# Fitting a nanobody to a strand-rich face of archaeal Gar1

The target is Gar1, from an archaeon of the TACK group. It is a core protein of the H/ACA ribonucleoproteins, which modify RNA. The binder is a nanobody, a single antibody domain that reaches its target mainly through three loops, CDR1 to CDR3. Nothing here was measured at the bench: the structures and the outcomes alike are computed.

Target sequence: MKKLGIVLHKAKSGNIVVKGTEFFKPSLQVYDEKGKRVGFVIETFGPVASPYILVKPTTDRVRKLIGKTLYVKEVADSVEGKGN

Starting nanobody sequence: QVQLVESGGGLVQAGGSLRLSCAVSGRTSSDYNYGWFRQAPGKEREFVAGIDWSEGYPYVADSAKGRFTISRDNAKNSVYLQMDSLKPEDTALYYCAATNGDIVDLFRGRGGYDYWGQGTQVTVSS

Predicted starting complex, target first:
Amino acid sequence: MKKLGIVLHKAKSGNIVVKGTEFFKPSLQVYDEKGKRVGFVIETFGPVASPYILVKPTTDRVRKLIGKTLYVKEVADSVEGKGN
Amino acid sequence: QVQLVESGGGLVQAGGSLRLSCAVSGRTSSDYNYGWFRQAPGKEREFVAGIDWSEGYPYVADSAKGRFTISRDNAKNSVYLQMDSLKPEDTALYYCAATNGDIVDLFRGRGGYDYWGQGTQVTVSS
């Protein structure tokens, strides 16, 4: 699993904002530190060197994710922009 | 709908501080996120800072990092921009703006925002 980033806060939409270090394509599945699926990537935005990643949660326990590290499966395994 | 009124601009010496206020009116003000922009003569309007109203989470442009702080006060229905260590390059007309979009819209420039104030002038002399 590859590190997505650290959860900063919940946005008013109910989506969570993650502080990352690189671009992640939309629809990538997102996992917690225990490998449980917790959502998927909507968008990478903000500064190029330290972008934010917007994640749509698929769990009701969004606030428990704040301050946690989230992960994706290896992006290299999704060659040529194939999403899962 | 929301209405935005900026205040607190003025003339200040380099190295000084200034606090801008944006008074927000309207029944749905908590449904919006807010940003501060600035525009110097002959330049494009640029993002300075933004805030997620619901959580009070601040975002600051790199040019202002460590110098400017954005905050909000639910009771006064207001957004603030505390500006410290001011430089002549900070001289501009400062605008408060509101977006009904997602948090990403804070970063989509002028087109990401639905409502704008009239602006307040900040002039920093050397």

Both chains are numbered sequentially as shown. The chemical problem is a mixed surface. On the target, Ala11, Val17, Phe45, Tyr52 and Leu54 offer a nonpolar patch on neighboring strands. Around it lie polar and charged groups: His9, Lys10, Lys12, Ser13, Asn15 and Glu43. A binder has to cover the greasy part without leaving the polar rim unsatisfied.

In the starting model, CDR2 of the binder lies over His9 and Tyr52, while CDR3 covers the nonpolar patch and reaches Glu43 through a salt bridge from Arg108. Each round below tries one or two substitutions on the best design so far.

## 1. Asp52 to Leu

Asp52 sits in CDR2 of the binder and rests against His9 of the target. The substitution replaces a small acid with a nonpolar side chain.

With Asp52 to Leu, the binder likely ranks far below the best design so far, which stays unchanged. The model gives no trustworthy placement for Leu52, so its contacts can't be read. A plausible reason is that a nonpolar side chain suits this polar, lysine-flanked edge poorly.

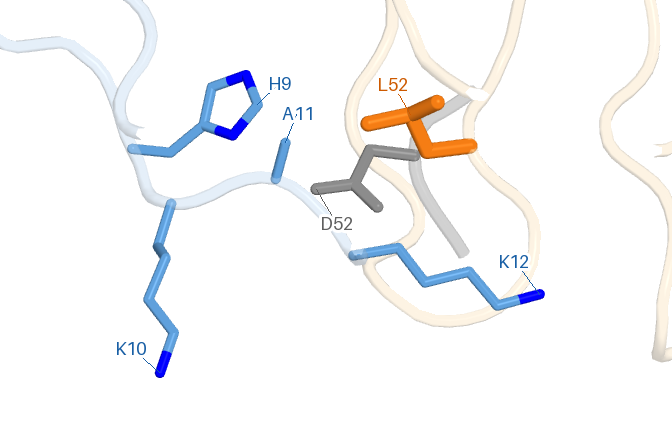
Asp52 to Leu in the binder, with the old side chain in gray, the new one in orange and target residues His9, Lys10, Ala11 and Lys12 in blue. Here and below, any dashes link polar atoms that lie close in one sampled model; the text goes by what most predictions agree on, which may be fewer bonds.

## 2. Ile103 to Val

Ile103, in CDR3, lies against the target's His9, Ala11 and Val17. Valine is also branched and nonpolar, but one carbon shorter.

The predicted affinity goes up with Ile103 to Val, and the variant becomes the best design so far. Val103 keeps Ala11 and Val17, gives up His9 and gains Phe45. The smaller side chain may simply fit better against the nonpolar patch.

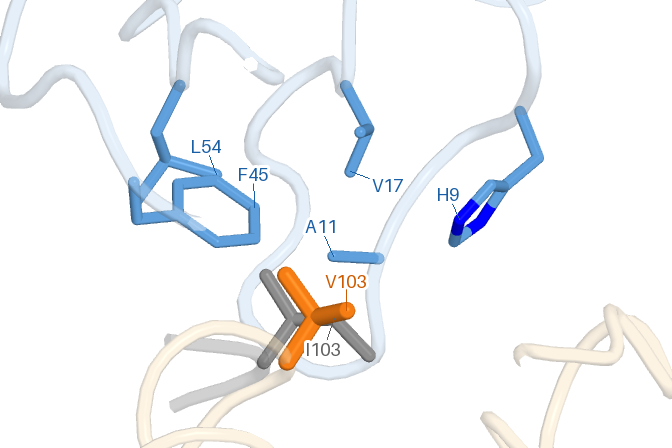
Ile103 to Val in the binder, beside target residues His9, Ala11, Val17, Phe45 and Leu54.

## 3. Val103 to Phe

The same CDR3 position now holds valine, touching Ala11, Val17 and Phe45 of the target. Phenylalanine stays nonpolar but adds a bulky aromatic ring.

The predicted affinity of the Val103 to Phe variant, set against the best design so far, comes out far behind, so valine stays. The modelled pose is too uncertain to assign contacts to Phe103. Size is the likely problem, since the nonpolar character is unchanged.

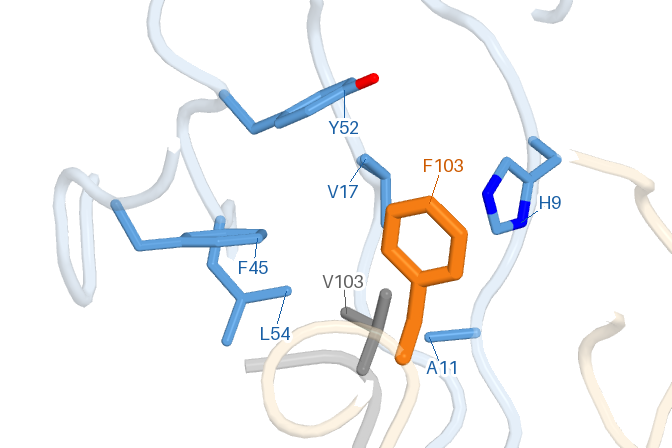
Val103 to Phe in the binder, beside target residues His9, Ala11, Val17, Phe45, Tyr52 and Leu54.

## 4. Tyr59 to Arg

Tyr59, in CDR2, does two jobs: it hydrogen-bonds to the target's His9 and lays its ring against Tyr52. Arginine brings a long, flexible, positively charged chain instead.

Tyr59 to Arg is predicted to make the binder bind the target much worse, and the substitution is dropped. No dependable position emerges for Arg59. The loss of the aromatic ring, in exchange for a charge beside nonpolar residues, probably accounts for much of this.

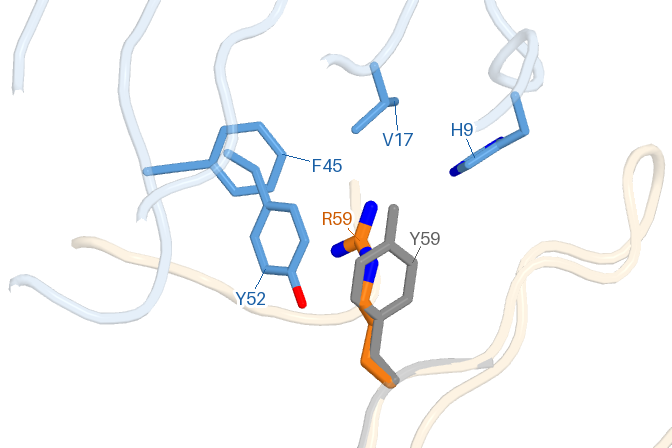
Tyr59 to Arg in the binder, laid onto the earlier design's pose, with target residues His9, Val17, Phe45 and Tyr52.

## 5. Val104 to Ser

Val104, next along CDR3, touches Glu43 and Phe45 of the target. Serine is of similar size but carries a hydroxyl group.

Val104 to Ser in the binder is predicted to strengthen binding to the target, and it is carried forward. Ser104 still touches both residues and now hydrogen-bonds to Glu43. Elsewhere, the binder's Ser54 reaches Lys12, and Asp102 gains a hydrogen bond to Asn15 and contact with Leu54. The likely gain is a polar partner for Glu43, which valine could not provide.

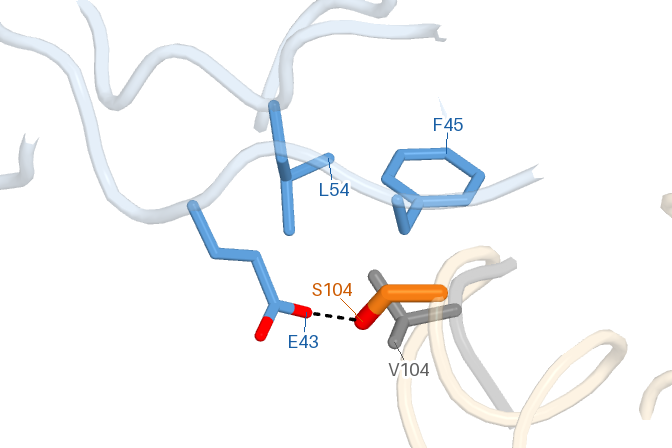
Val104 to Ser in the binder, beside target residues Glu43, Phe45 and Leu54.

## 6. Val103 to Tyr

In the updated design, Val103 of the binder touches Ala11 and Phe45 of the target. Tyrosine would bring both an aromatic ring and a hydroxyl group to this spot.

For the Val103 to Tyr variant, the predicted strength of binding shrinks sharply, and valine is kept. Again the model can't settle where the new side chain goes. As with phenylalanine, the ring is probably too large here, and the added hydroxyl does not rescue it.

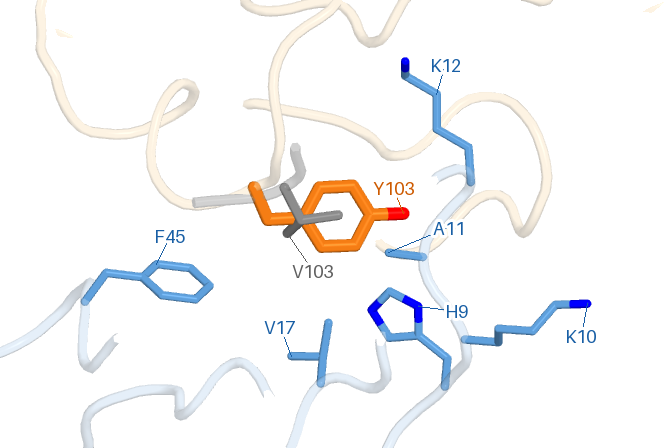
Val103 to Tyr in the binder, beside target residues His9, Lys10, Ala11, Lys12, Val17 and Phe45.

## 7. Val103 to Leu with Phe107 to Tyr

Two CDR3 residues change together. Val103 touches the target's Ala11 and Phe45, while Phe107 covers Phe45, Gly46 and Tyr52. Leucine is slightly larger than valine, and tyrosine adds a hydroxyl to the phenylalanine ring.

With this pair, the binder likely ranks far below the best design so far, and neither substitution is kept. Neither new side chain has a reliable modelled position. Extra bulk at 103 or a polar group at 107 could be to blame, but the pair can't separate them.

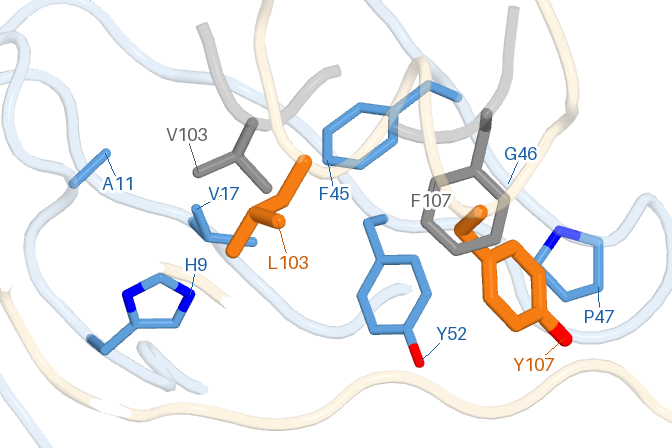
Val103 to Leu and Phe107 to Tyr in the binder, laid onto the earlier design's pose, with target residues His9, Ala11, Val17, Phe45, Gly46, Pro47 and Tyr52.

## 8. Tyr57 to Phe with Phe107 to Val

Tyr57, in CDR2, rests on the target's Leu8 and His9; Phe107 covers Phe45, Gly46 and Tyr52. The first substitution removes a hydroxyl, and the second replaces a ring with a small branched side chain.

The predicted affinity drops steeply for the pair, and both are set aside. Phe57 keeps both of its contacts, but Val107 holds only Phe45. Asp102 loses Asn15 and Leu54, and Ser54 loses Lys12, despite new contacts from Glu55, Tyr59 and Asp62. The lost coverage at 107 is the likelier cause, though the pair doesn't prove it.

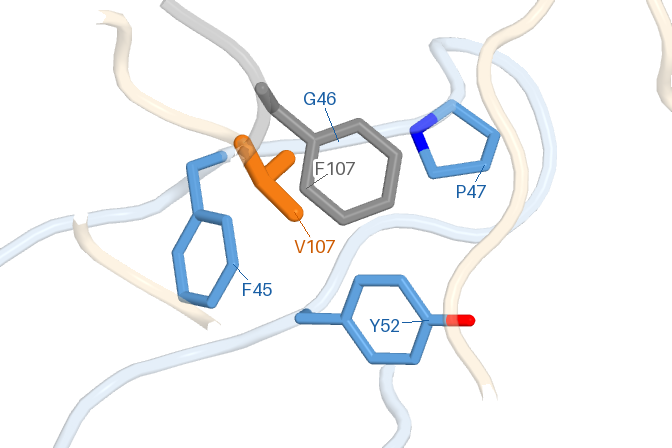
Phe107 to Val in the binder, beside target residues Phe45, Gly46, Pro47 and Tyr52.

## 9. Tyr57 to Phe with Asp105 to Ala

Tyr57 again rests on Leu8 and His9 of the target. Its partner in this round, Asp105 in CDR3, has no steady contact with the target, and alanine removes its charge.

The predicted affinity of this double variant, set against the best design so far, comes out ahead, and both substitutions are carried forward. Phe57 touches the same two residues, Ala105 touches nothing steadily, and Val103 loses Ala11. The contacts don't explain the gain, and the credit can't be divided between the two changes.

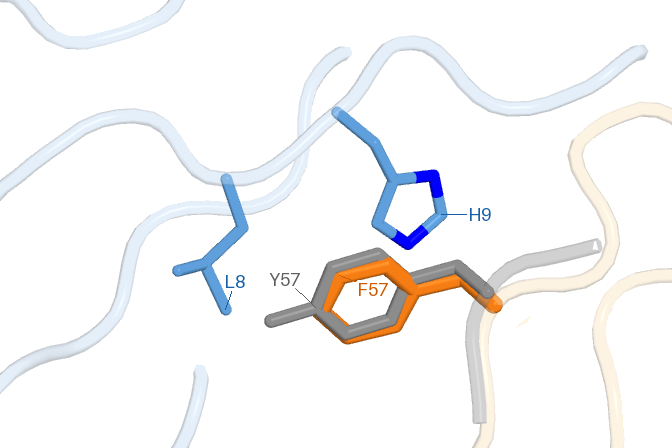
Tyr57 to Phe in the binder, beside target residues Leu8 and His9.

## 10. Ser104 to Leu

Ser104 hydrogen-bonds to the target's Glu43 and touches Phe45. Leucine is larger and wholly nonpolar.

Ser104 to Leu is predicted to make the binder bind the target much worse, so serine stays. Leu104 touches Glu43, Phe45 and also Leu54, but its hydrogen bond to Glu43 is gone, as is the salt bridge from Arg108 to Glu43. New hydrogen bonds to Lys12 and Ser13 don't make up for this. The likely cost is leaving Glu43 without its polar partners.

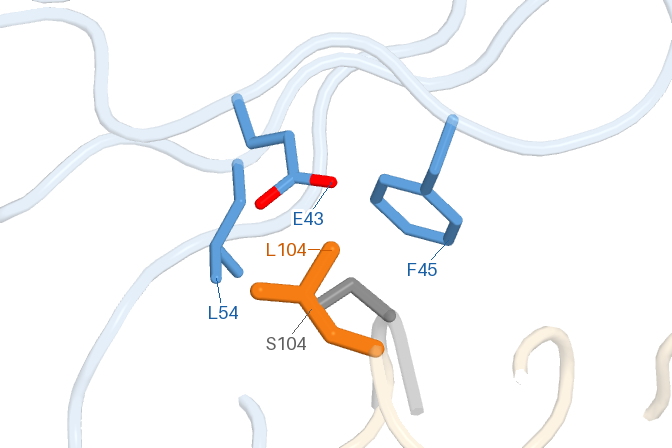
Ser104 to Leu in the binder, beside target residues Glu43, Phe45 and Leu54.

## 11. Phe57 to Trp

Phe57 lies on Leu8 and His9 of the target. Tryptophan offers a larger aromatic surface.

Phe57 to Trp in the binder is predicted to leave binding to the target about as it was, and phenylalanine is retained. Trp57 touches the same two residues. The spot seems to tolerate a bigger ring without gaining from it.

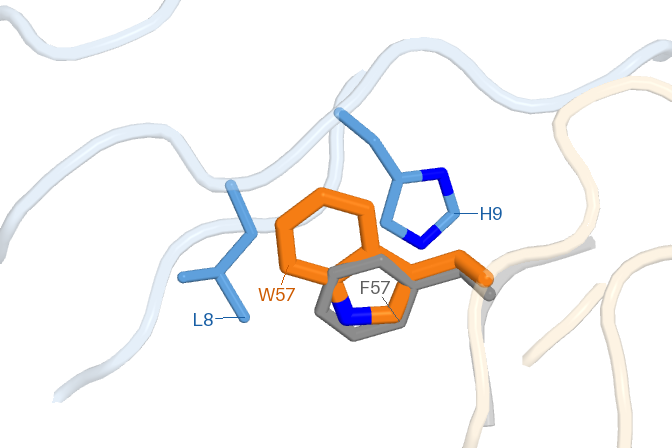
Phe57 to Trp in the binder, beside target residues Leu8 and His9.

## 12. Glu55 to Asp

Glu55, in CDR2, forms a salt bridge with Arg63 of the target. Aspartate keeps the negative charge on a shorter side chain.

For the Glu55 to Asp variant, the predicted strength of binding grows, and it becomes the best design so far. Asp55 gives up Arg63 and hydrogen-bonds to His9. Nearby, Asp52 gains a hydrogen bond to the backbone of Lys12, Tyr59 reaches Phe45, and Val103 trades Val17 for Ala11. The shorter acid probably serves the central site better than a salt bridge at its margin.

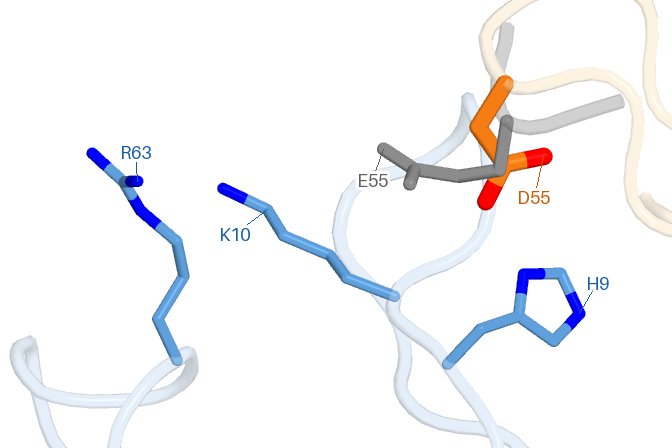
Glu55 to Asp in the binder, beside target residues His9, Lys10 and Arg63.

## 13. Ser104 to Ile

Ser104 still hydrogen-bonds to Glu43 and touches Phe45 of the target. Isoleucine is nonpolar like leucine, but branched closer to the backbone.

With Ser104 to Ile, the binder likely ranks far below the best design so far, and serine remains. Ile104 covers Glu43, Phe45 and Leu54, yet the hydrogen bond and Arg108's salt bridge to Glu43 both vanish, and Asp102 leaves Leu54. Here too, added nonpolar contact probably can't pay for an unsatisfied glutamate.

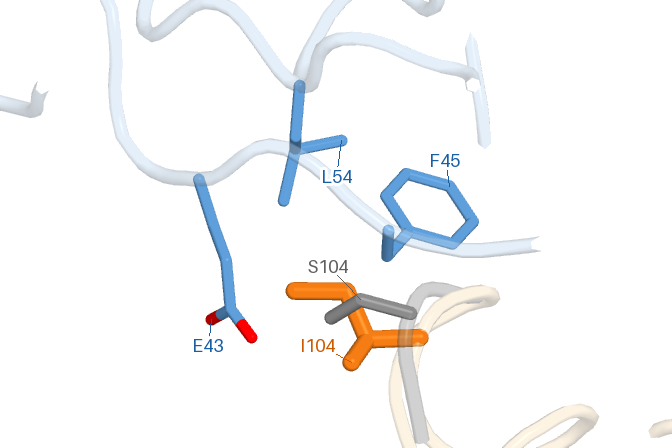
Ser104 to Ile in the binder, beside target residues Glu43, Phe45 and Leu54.

## 14. Ser54 to Asp

Ser54, in CDR2, touches the target's Lys12. Aspartate puts a negative charge next to that positive one.

The predicted affinity stays flat with Ser54 to Asp, and serine is kept. Asp54 does form a salt bridge with Lys12, while a backbone hydrogen bond to Lys12 passes from the binder's Asp31 to Ser30. An exposed salt bridge often adds little, because both charges must give up water to form it.

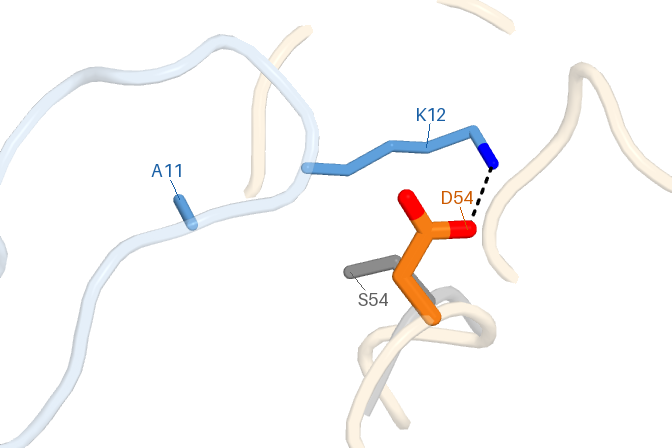
Ser54 to Asp in the binder, beside target residues Ala11 and Lys12.

## 15. Phe57 to Met with Asp102 to Gly

Phe57 covers Leu8 and His9 of the target. Asp102, in CDR3, hydrogen-bonds to Ser13 and Asn15 and touches Leu54. Methionine is nonpolar but not aromatic; glycine has no side chain beyond a hydrogen.

The predicted affinity of the double variant, set against the best design so far, comes out far behind, and neither change is kept. The model places neither residue with confidence. Glycine can't supply the side-chain contacts of Asp102, which may weigh heavily, but the share due to methionine is unknown.

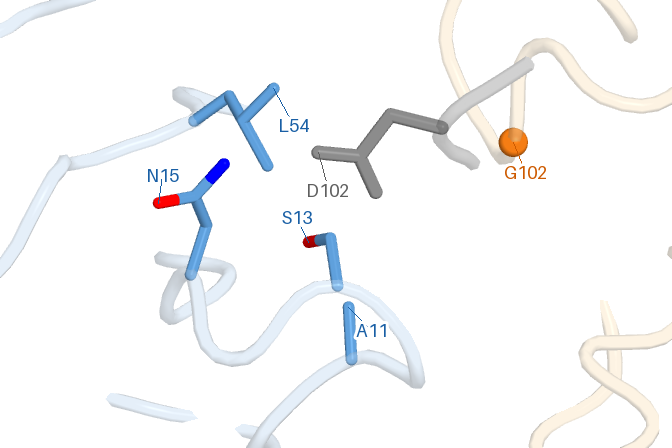
Asp102 to Gly in the binder, laid onto the earlier design's pose, with target residues Ala11, Ser13, Asn15 and Leu54.

## 16. Asp52 to His

Asp52 now touches the target's His9, and its side chain hydrogen-bonds to the backbone of Lys12. Histidine is larger and aromatic, but can also hydrogen-bond.

Asp52 to His is predicted to make the binder bind the target about equally well, and aspartate stays. His52 keeps the hydrogen bond and adds contact with Ala11 and Lys12, while Val103 loses Phe45. Keeping that hydrogen bond may be why the swap is tolerated.

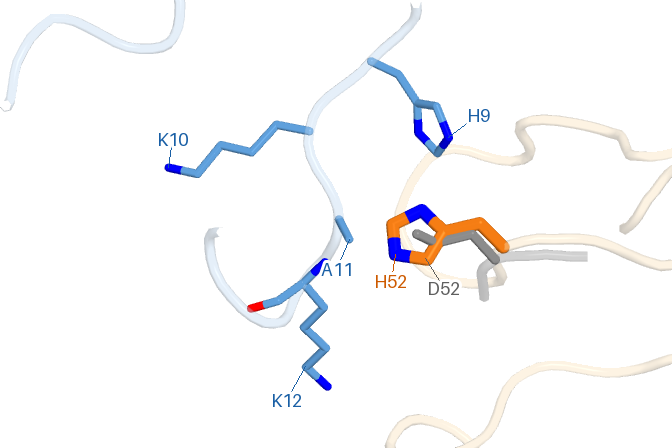
Asp52 to His in the binder, beside target residues His9, Lys10, Ala11 and Lys12.

## 17. Asp52 to Leu, on the updated design

The leucine of round 1 returns in a changed setting, where Asp52 touches His9 and hydrogen-bonds to the backbone of Lys12.

Asp52 to Leu in the binder is predicted to weaken binding to the target severely, and it is not adopted. This time the contacts are readable: Leu52 touches His9 and Ala11, but the hydrogen bond to Lys12 is lost. Tyr59 also leaves Phe45, and Asp102 leaves Leu54. Leucine's inability to hydrogen-bond is the likely fault.

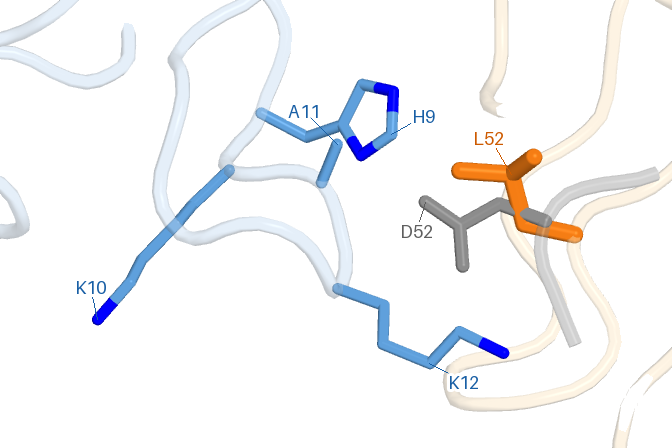
Asp52 to Leu in the updated binder, beside target residues His9, Lys10, Ala11 and Lys12.

## 18. Asp52 to Asn

Asparagine is nearly the same size as Asp52 and still polar, but it carries no charge. The contacts at stake are again His9 and the backbone of Lys12 on the target.

For the Asp52 to Asn variant, the predicted strength of binding shrinks greatly, and aspartate holds its place. Asn52 still touches His9 but no longer hydrogen-bonds to Lys12, and Phe107 loses Pro47. Asparagine could in principle form such a bond, so the contacts show the loss without fully explaining it.

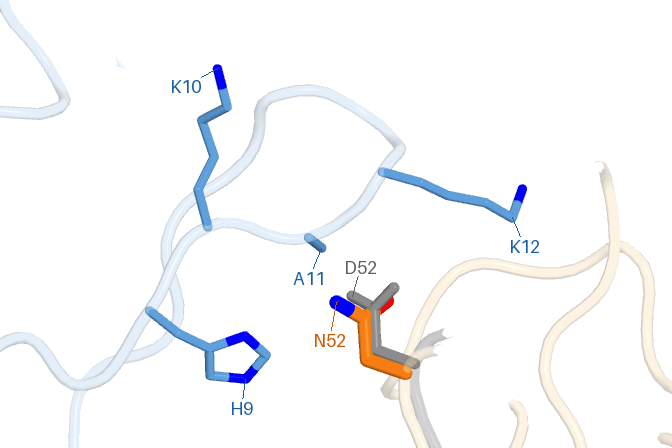
Asp52 to Asn in the binder, beside target residues His9, Lys10, Ala11 and Lys12.

## 19. Tyr59 to Ser

Tyr59 hydrogen-bonds to His9 and covers Val17, Phe45 and Tyr52 of the target. Serine keeps a hydroxyl but loses the ring.

With Tyr59 to Ser, the binder likely ranks far below the best design so far, and tyrosine stays. No confident position is found for Ser59. A small polar side chain can't cover three nonpolar or aromatic neighbors, which is probably the main loss.

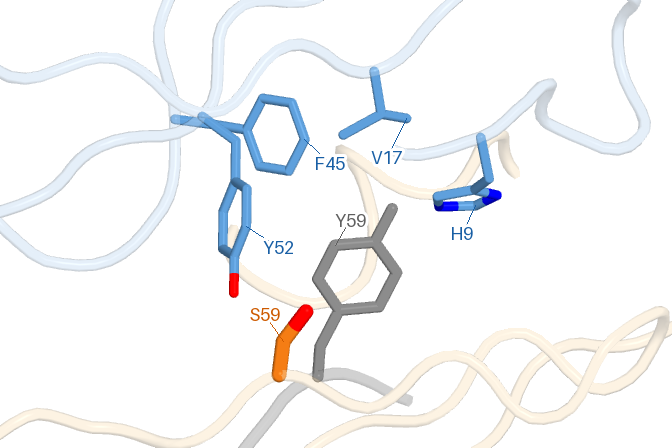
Tyr59 to Ser in the binder, beside target residues His9, Val17, Phe45 and Tyr52.

## The best design overall

The best design is the one reached in round 12. It differs from the start by Glu55 to Asp, Tyr57 to Phe, Ile103 to Val, Val104 to Ser and Asp105 to Ala, and its predicted affinity is far better than the starting design's.

Final nanobody sequence: QVQLVESGGGLVQAGGSLRLSCAVSGRTSSDYNYGWFRQAPGKEREFVAGIDWSDGFPYVADSAKGRFTISRDNAKNSVYLQMDSLKPEDTALYYCAATNGDVSALFRGRGGYDYWGQGTQVTVSS

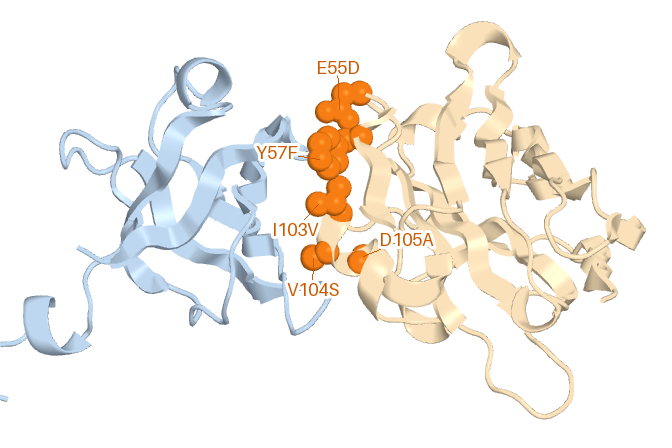
The whole final complex, with the target in pale blue, the binder in pale orange and the side chains that differ from the start as orange spheres.

## What this target wants from a binder

The predictions favor a binder that covers the nonpolar patch with well-sized side chains and answers the polar rim with hydrogen bonds.

At the center, position 103 favors valine. Isoleucine ranks lower, and phenylalanine and tyrosine far lower; leucine also fails, but only alongside a change at 107. Position 59 favors tyrosine, whose ring and hydroxyl both find partners, since neither arginine nor serine replaces it. Phenylalanine at 107 appears valuable for covering Phe45, Gly46 and Tyr52, though both of its replacements were tried in pairs.

Near Glu43, position 104 favors small, polar serine over valine, leucine or isoleucine, with Arg108 supplying a salt bridge to the same glutamate. Along the His9 and Lys12 edge, position 52 favors a side chain that hydrogen-bonds to the backbone of Lys12: aspartate and histidine do so in the models, while leucine and asparagine do not. Position 55 favors aspartate over the longer glutamate.

Position 57 accepts phenylalanine or tryptophan on Leu8 and His9; methionine remains unresolved because it was tested with the loss of Asp102. That aspartate looks worth keeping for its contacts with Ser13, Asn15 and Leu54, with the same doubt. At 54, serine and aspartate are predicted to do equally well.

What the predictions advise against is bulk at 103, nonpolar side chains beside Glu43 or the backbone of Lys12, and the loss of the ring at 59. More contact alone is not a reliable guide: leucine and isoleucine at 104 both touch more of the target, yet both are predicted to bind far worse.